# Design review: a minibinder against an IS5 family transposase

The target was an IS5 family transposase from Enterobacteriaceae, possibly a single domain of it.

Target sequence: TRGEIAHLVIDSTGLKVFGEGEWKVRKHGKERRRIWRKLHLAVDSNTHEVVCADLSLNNVTDSEAFPGLIRQTHRKIRAAAADGAYDTRLCHDELSRKKISALIPPRKGAGYWPGEYADRNRAVANQRLSGSNARWK

Starting 68-residue binder: QDYKKSFKKAKKFLNFVKDLIDEMGIDDDDKIDEILKAFLEVLKKATIDNYDELKKKLKRIFKEFKNQ

This is the structural model for those sequences.
């Protein structure tokens, strides 16, 4: 069986594909409509294994896709890292439920959240003292 | 952390899939969705070292979809 994942890294990237959509692409004189998709990835930063992968329409936010993405694996995860697009109650709640340490920088201008978000609120306080996300852990 | 290399390879693989769809002239949304679904399953087997094998497997899958 596969072992525990020490550090999982989550991010997304855009994909333009042919199909129904708002975009037109001219190539060799053809006009084609494209619909943006997002590829959501979760990668083990130590082994470089792609652990989770999902696709969504572009109007699905990174945080909205996160619970379904992380639930693709049943492996134990010690910590999960992601950029500020994932600094939402939804993502933090999912990580807390799975007992995964959240390494997510608060968004610029983030406020404190009432409730059981002490670690996240500590990150907000540290961000305000430093004036940036550059040194957070 | 070395995770950016893994994401870079995954992005290159995604671009390969996109280019293959474009090159083969596949514009049927249902076929594109099936190909992307197969791509996701292949991608979840990826490590830093096996992307060439995965590209070969995916080309075989595309060939099967095209012949339907």
């Amino acid at each position: 069986t596969r072992g525990e994942i020490a550090h999982l890294v989550i991010d997304s990237t855009g994909l333009k594909v042919f199909g129904e959509g708002e975009w037109k692409v001219r190539k060799h004189g053809k006009e084609r409509r494209r619909i943006w998709r997002k590829l959501h990835l979760a990668v083990d930063s130590n082994t470089h294994e792609v652990v989770c992968a999902d696709l969504s329409l572009n109007n699905v936010t990174d945080s909205e896709a996160f619970p379904g993405l992380i639930r693709q694996t049943h492996r134990k995860i010690r910590a999960a890292a992601a950029d500020g697009a994932y600094d939402t109650r939804l993502c933090h709640d999912e990580l807390s439920r799975k007992k995964i340490s959240a390494l997510i920088p608060p968004r610029k201008g983030a406020g404190y959240w009432p409730g059981e978000y002490a670690d996240r609120n500590r990150a907000v306080a540290n961000q305000r003292l430093s004036g940036s996300n550059a040194r957070w852990k | 952390q070395d995770y950016k290399k893994s994401f870079k390879k995954a992005k290159k693989f995604l671009n390969f899939v996109k280019d293959l769809i474009d090159e083969m002239g596949i514009d049927d949304d249902d076929k594109i969705d099936e190909i992307l679904k197969a791509f996701l399953e292949v991608l979840k087997k990826a490590t830093i070292d096996n992307y060439d094998e995965l590209k070969k497997k995916l080309k075989r899958i595309f060939k099967e979809f095209k012949n339907q």

The starting design laid two helices across the target's strands. Helix 1 set Phe7 against target Val9, Asp11, Leu41 and Val43, while helix 2 set Leu40, Leu43 and Lys44 along the target's Val50 to Leu55 stretch. All structures and outcomes here were computed, not measured. Each mutant was made from, and compared with, the best design so far, called the incumbent.

## Helix 2 and the target's strands

According to the prediction, L43E bound far worse than the incumbent. Binder Leu43 had rested on target Leu39 and Val50, and with glutamate no reliable pose emerged. Burying a charge among these nonpolar side chains was probably too costly.

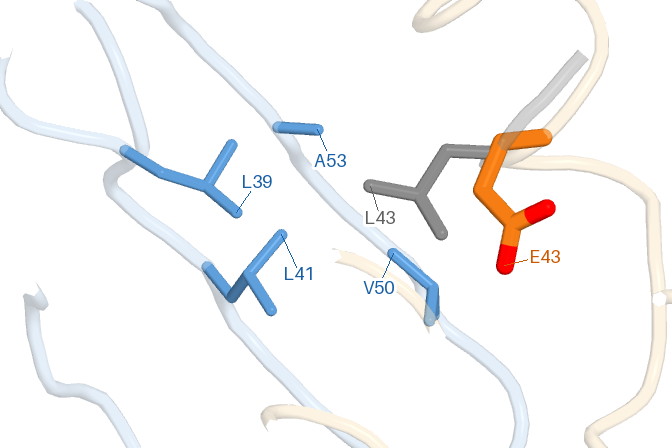
L43E near target Leu39, Leu41, Val50 and Ala53, with the old side chain gray, the new one orange and target residues blue. Dashes in these pictures mark polar contacts in a single prediction; the text counts only contacts that most of the models share.

Taken as a pair, L40W+K44E appeared to disfavor predicted binding strongly. Binder Leu40 had covered target Ala53, Asp54 and Leu55, and Lys44 had lain against target Cys52 and Ala53. The mutant had no dependable pose, whether because of added bulk, reversed charge or both.

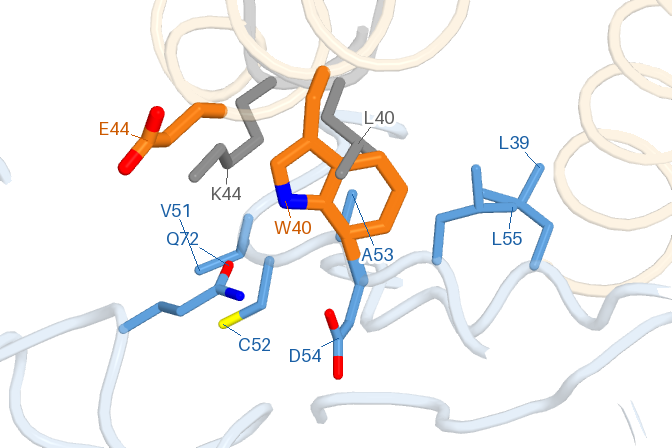
L40W+K44E beside target Leu39, Val51 to Leu55 and Gln72.

## The binder's loops and the start of helix 1

What G25A produced in the model was essentially unaltered binding. Neither glycine nor alanine at this binder loop position kept up any contact with the target.

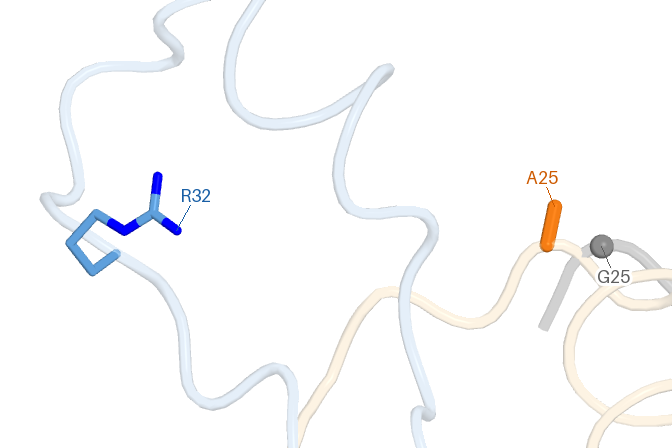
G25A with target Arg32.

For S6I, the predicted binding verdict was neutral. In helix 1, serine had touched target Val43 and His48 and hydrogen-bonded to the histidine. Isoleucine touched both without the bond, suggesting that it was dispensable.

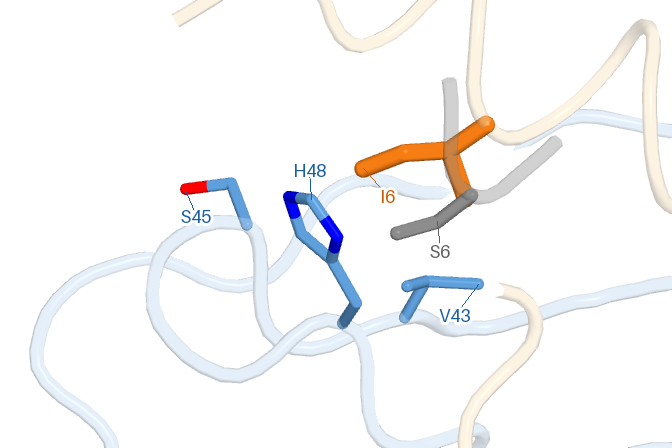
S6I beside target Val43, Ser45 and His48.

With K44E+A46R engineered in, the binder was predicted to be a looser partner. Binder Glu44 gave up lysine's packing on target Cys52 and Ala53 and only grazed target Val50, Val51 and Gln72. In the following loop, Arg46 kept alanine's backbone hydrogen bond to target Val50. That pointed tentatively to position 44, though neither mutation was isolated.

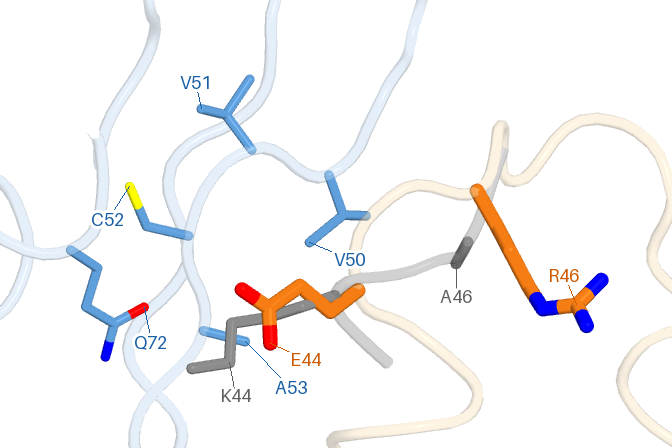
K44E+A46R with target Val50 to Ala53 and Gln72.

With K11R+A46M, binding was expected to stay about level with the incumbent. In helix 1, arginine leaned on target Thr13 as lysine had. Binder Met46 lost the backbone bond to target Val50, while binder Ile32 picked up target Val17, so that bond did not seem indispensable.

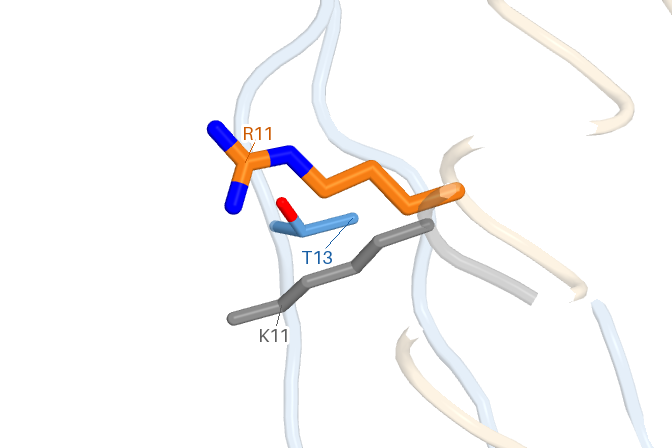
K11R beside target Thr13.

According to the prediction, S6A bound much like the incumbent. Alanine dropped the hydrogen bond and only brushed target Val43 and His48. With isoleucine also tolerated, binder position 6 looked permissive.

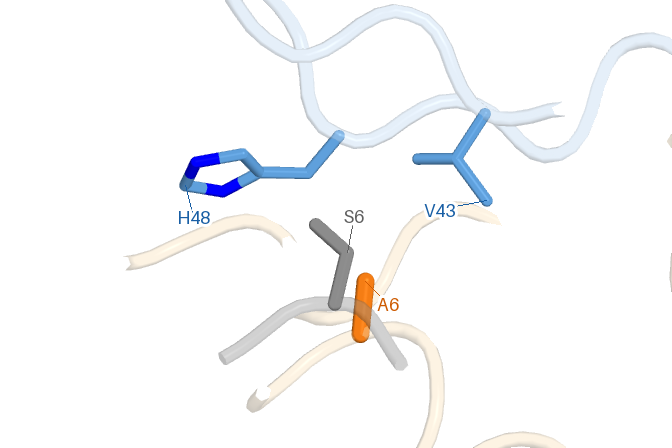
S6A with target Val43 and His48.

On its own, D27E appeared to favor predicted binding, and it became the incumbent. Neither acid in this binder loop touched the target consistently. Elsewhere, binder Lys11 gained target Leu15, while Ser6 lost target His48 and Lys44 lost target Ala53. These contacts did not explain the gain.

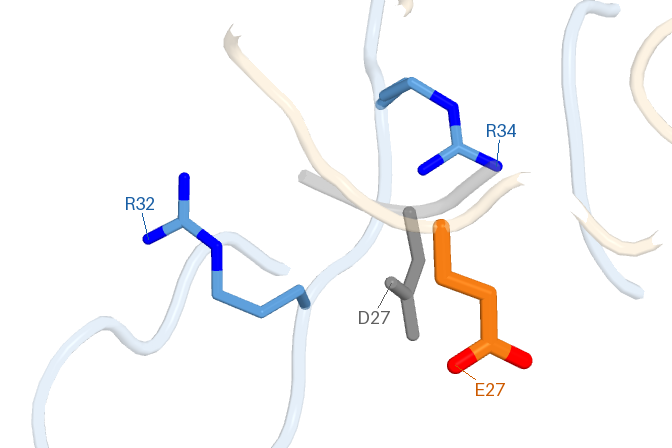
D27E near target Arg32 and Arg34.

## Along both helices

What K18Q+D33E produced was tighter predicted binding, and both mutations were carried forward. Binder Lys18, in helix 1, had rested only on target Val17. Glutamine added packing on target Phe18 and Arg34 and hydrogen-bonded to the target backbone at Lys16 and Phe18. In helix 2, Glu33 made a salt bridge with target Arg37, which the shorter aspartate had not maintained in the previous incumbent. Binder Lys44 also gained a hydrogen bond to target Gln72. Either mutation could have driven the improvement.

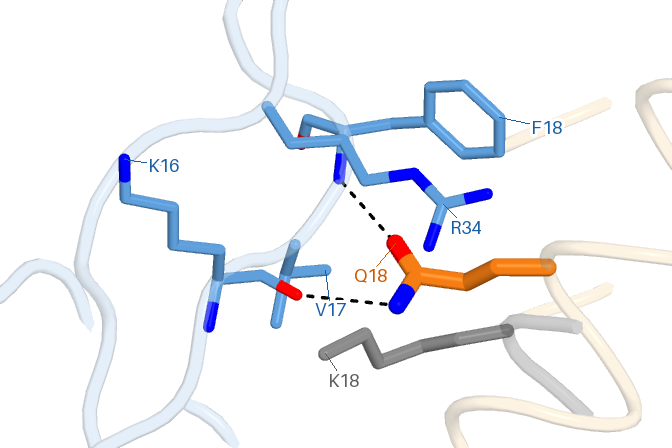
K18Q with target Lys16, Val17, Phe18 and Arg34.

For F7S+K44T, the predicted verdict was unfavorable. Binder Phe7 had covered target Asp11, Ser12, Thr13 and Leu41, whereas serine scarcely reached Thr13 and Leu41. Binder Thr44 kept target Val51 and Cys52 but lost Ala53 and the bond to Gln72. The pose moved, plausibly because both helices had lost reach.

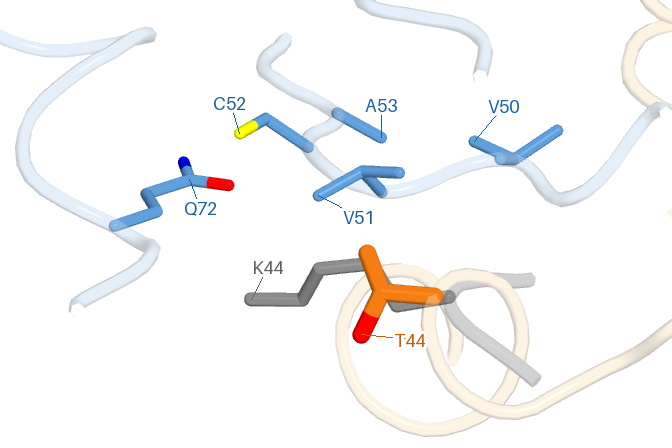
K44T beside target Val50 to Ala53 and Gln72.

With Y3H+L14V built into helix 1, the target was predicted to find the binder a looser partner. Histidine retained tyrosine's contact with target Val9, but the shorter valine traded target Leu15 for Leu39. The pose shifted, and binder Lys11 lost a hydrogen bond to target Thr13. Leucine's length may have helped seat the helix, though the histidine could also have contributed.

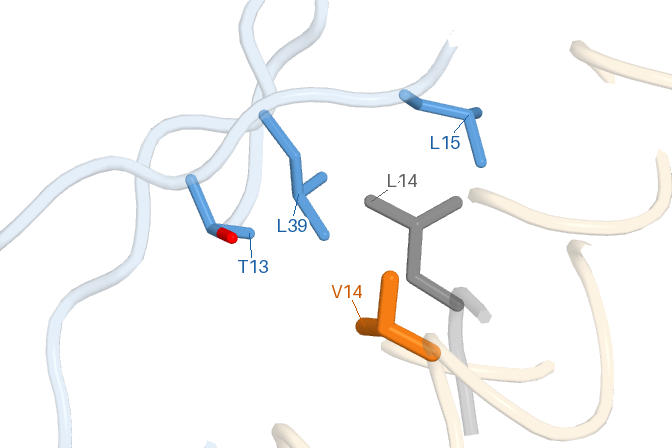
L14V near target Thr13, Leu15 and Leu39, with the old binder laid onto the new pose.

With D29E+L36Y in helix 2, binding was expected to increase, and this mutant became the incumbent. Binder Leu36 had only skimmed target Val17, Arg37 and Leu55. Tyrosine packed against target Val17, Phe18 and Leu55 and hydrogen-bonded to the Phe18 backbone, as suits a large ring with a polar tip. Binder Glu29 exchanged aspartate's bond to the target Gly21 backbone for packing on target Glu20. The tyrosine offered the likelier explanation, but was never tested alone.

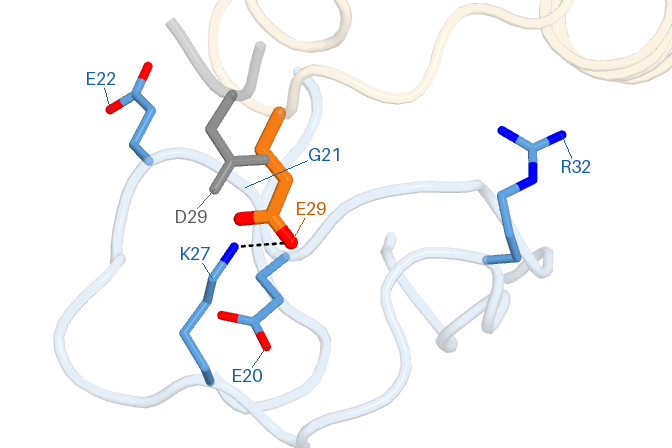
D29E with target Glu20, Gly21, Glu22, Lys27 and Arg32.

## The central face and its flanks

According to the prediction, F39E bound far worse than the incumbent. Binder Phe39, in helix 2, had made only glancing contact with target Leu39, and glutamate made no lasting contact. Binder Leu14 lost target Val17, and Ile21 and Asp22 lost target Phe18. Such distant losses suggested that the ring helped hold the binder's helices in place.

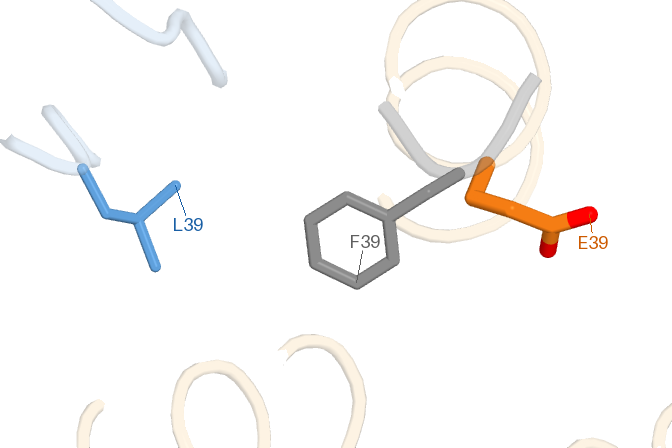
F39E beside target Leu39.

Taken together, F39Y+A46P appeared to disfavor predicted binding strongly. Tyrosine grazed target Leu39 as phenylalanine had, but proline lost alanine's packing and backbone bond with target Val50. The pose shifted, and binder Gln18 released target Phe18. Since the Met46 mutant had lost that Val50 bond harmlessly, proline's rigid backbone or the added hydroxyl was a likelier cause.

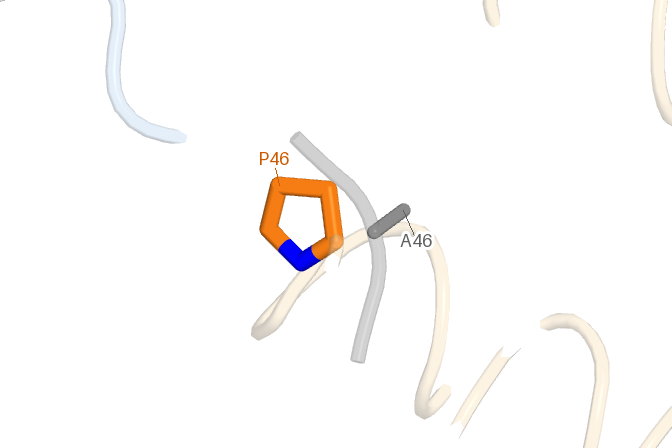
A46P with the old binder laid onto the new pose and no target residue close enough to be drawn.

What E33R produced was weaker predicted binding. Binder Glu33 had paired with target Arg37, whereas arginine found no stable partner. This single mutation supported an acid here, although the lost salt bridge could not be separated from possible repulsion between the arginines.

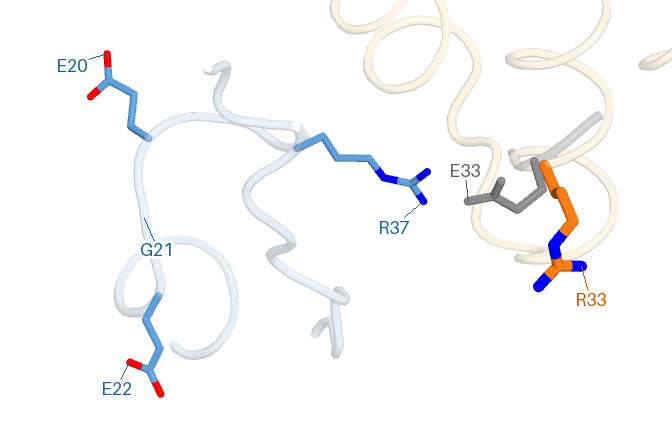
E33R with target Glu20, Gly21, Glu22 and Arg37.

For Q18G+D30S, the predicted verdict was strongly unfavorable. Glycine lost glutamine's packing on target Val17 and its bond to the target Phe18 backbone, retaining only faint contact with Phe18 and Arg34. The binder's Glu33 salt bridge and Tyr36 packing on target Phe18 also went. Binder position 30 had no steady target contact before or after, so the glycine, which also tends to weaken helices, was the stronger suspect.

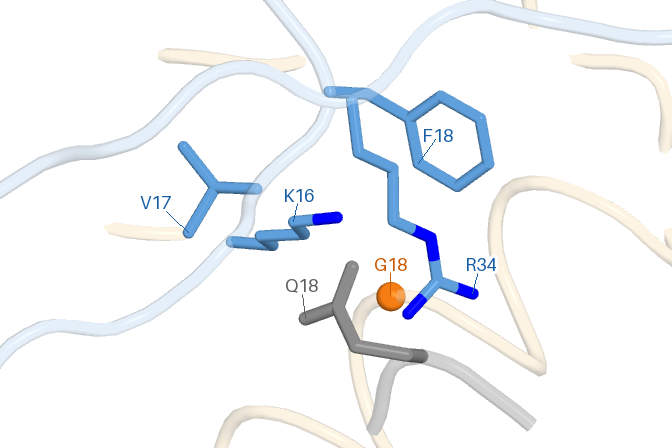
Q18G beside target Lys16, Val17, Phe18 and Arg34.

With F7M+A10Y in helix 1, the binder was predicted to be a much looser partner. Methionine kept phenylalanine's contacts with target Asp11, Leu41 and Val43 and added Val9. Alanine had lightly touched target Leu39 and Leu41, while tyrosine reached target Val43, Val50 and the His48 backbone. The pose changed, pulling binder Lys11 off target Leu15 and Leu14 off target Val17. The added bulk may have displaced the helix.

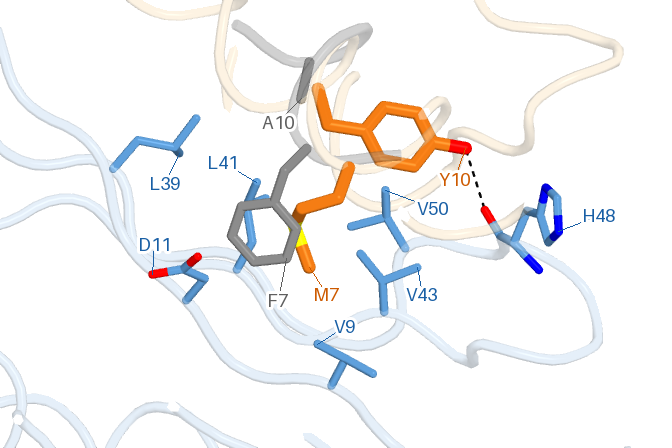
F7M+A10Y among target Val9, Asp11, Leu39, Leu41, Val43, His48 and Val50.

With E29Q+K44Y, binding was expected to fall below the incumbent's. Binder residue 29 moved from target Glu20 to Gly19. Binder Tyr44 kept target Val51 but lost Cys52 and the bond to Gln72. Lysine's long chain and polar tip seemed to suit this site, although it was never replaced alone.

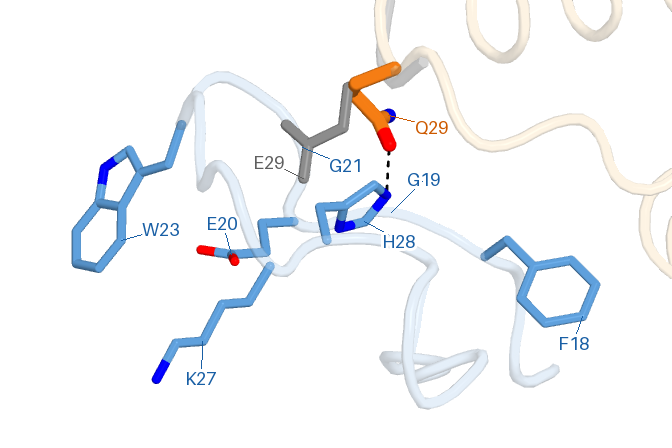
E29Q with target Phe18 to Gly21, Trp23, Lys27 and His28.

According to the prediction, L40Y+A46P bound far worse than the incumbent. No credible pose remained to replace binder Leu40's contacts with target Ala53 to Leu55 or Ala46's with target Val50. The earlier proline mutant had retained a pose, whereas both mutants with a ring at position 40 had not, hinting at limited room there.

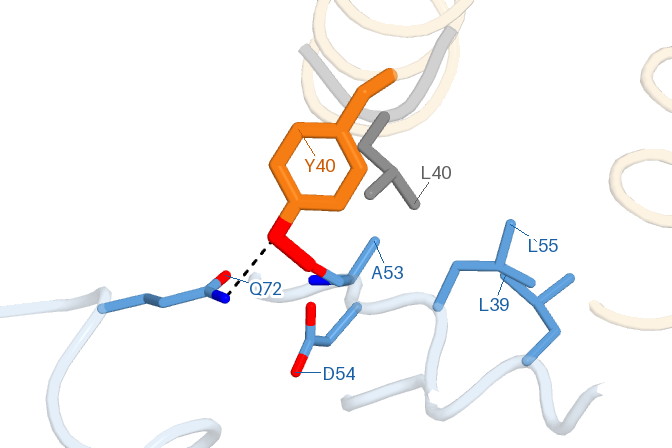
L40Y beside target Leu39, Ala53, Asp54, Leu55 and Gln72.

## The resulting interface

The best design carried K18Q+D27E+D29E+D33E+L36Y. It was predicted to bind far better than the starting design, with a confidently modelled interface.

Final sequence: QDYKKSFKKAKKFLNFVQDLIDEMGIEDEDKIEEIYKAFLEVLKKATIDNYDELKKKLKRIFKEFKNQ

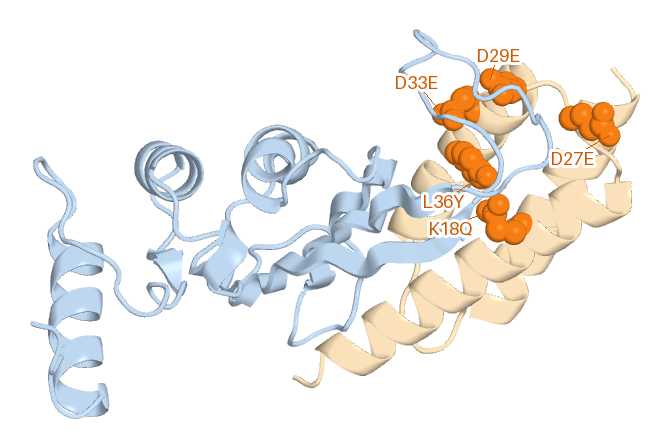
The final complex, with the target pale blue, the binder pale orange and side chains that differ from the start as orange spheres.

The predictions favored a nonpolar face against the target's strands: on the binder, Phe7 over target Leu41 and Val43, Leu14 against target Leu15 and Val17, Leu40 along target Ala53 to Leu55, and Leu43 on target Val50, with Phe39 apparently supporting them. Around this face they favored side chains that both packed and hydrogen-bonded, namely binder Gln18 and Tyr36 at target Val17 and Phe18, and binder Lys44 reaching target Gln72. They also preferred glutamate at binder position 33, opposite target Arg37, and at 27, for unclear reasons. Binder positions 6 and 25 tolerated the changes tried.

The clearest things to avoid in the binder were glutamate at 39 or 43 and arginine at 33. On evidence from paired mutations only, the predictions also argued against large rings at 10 or 40, small side chains at 7, 14 or 18, replacing Lys44, and proline at 46.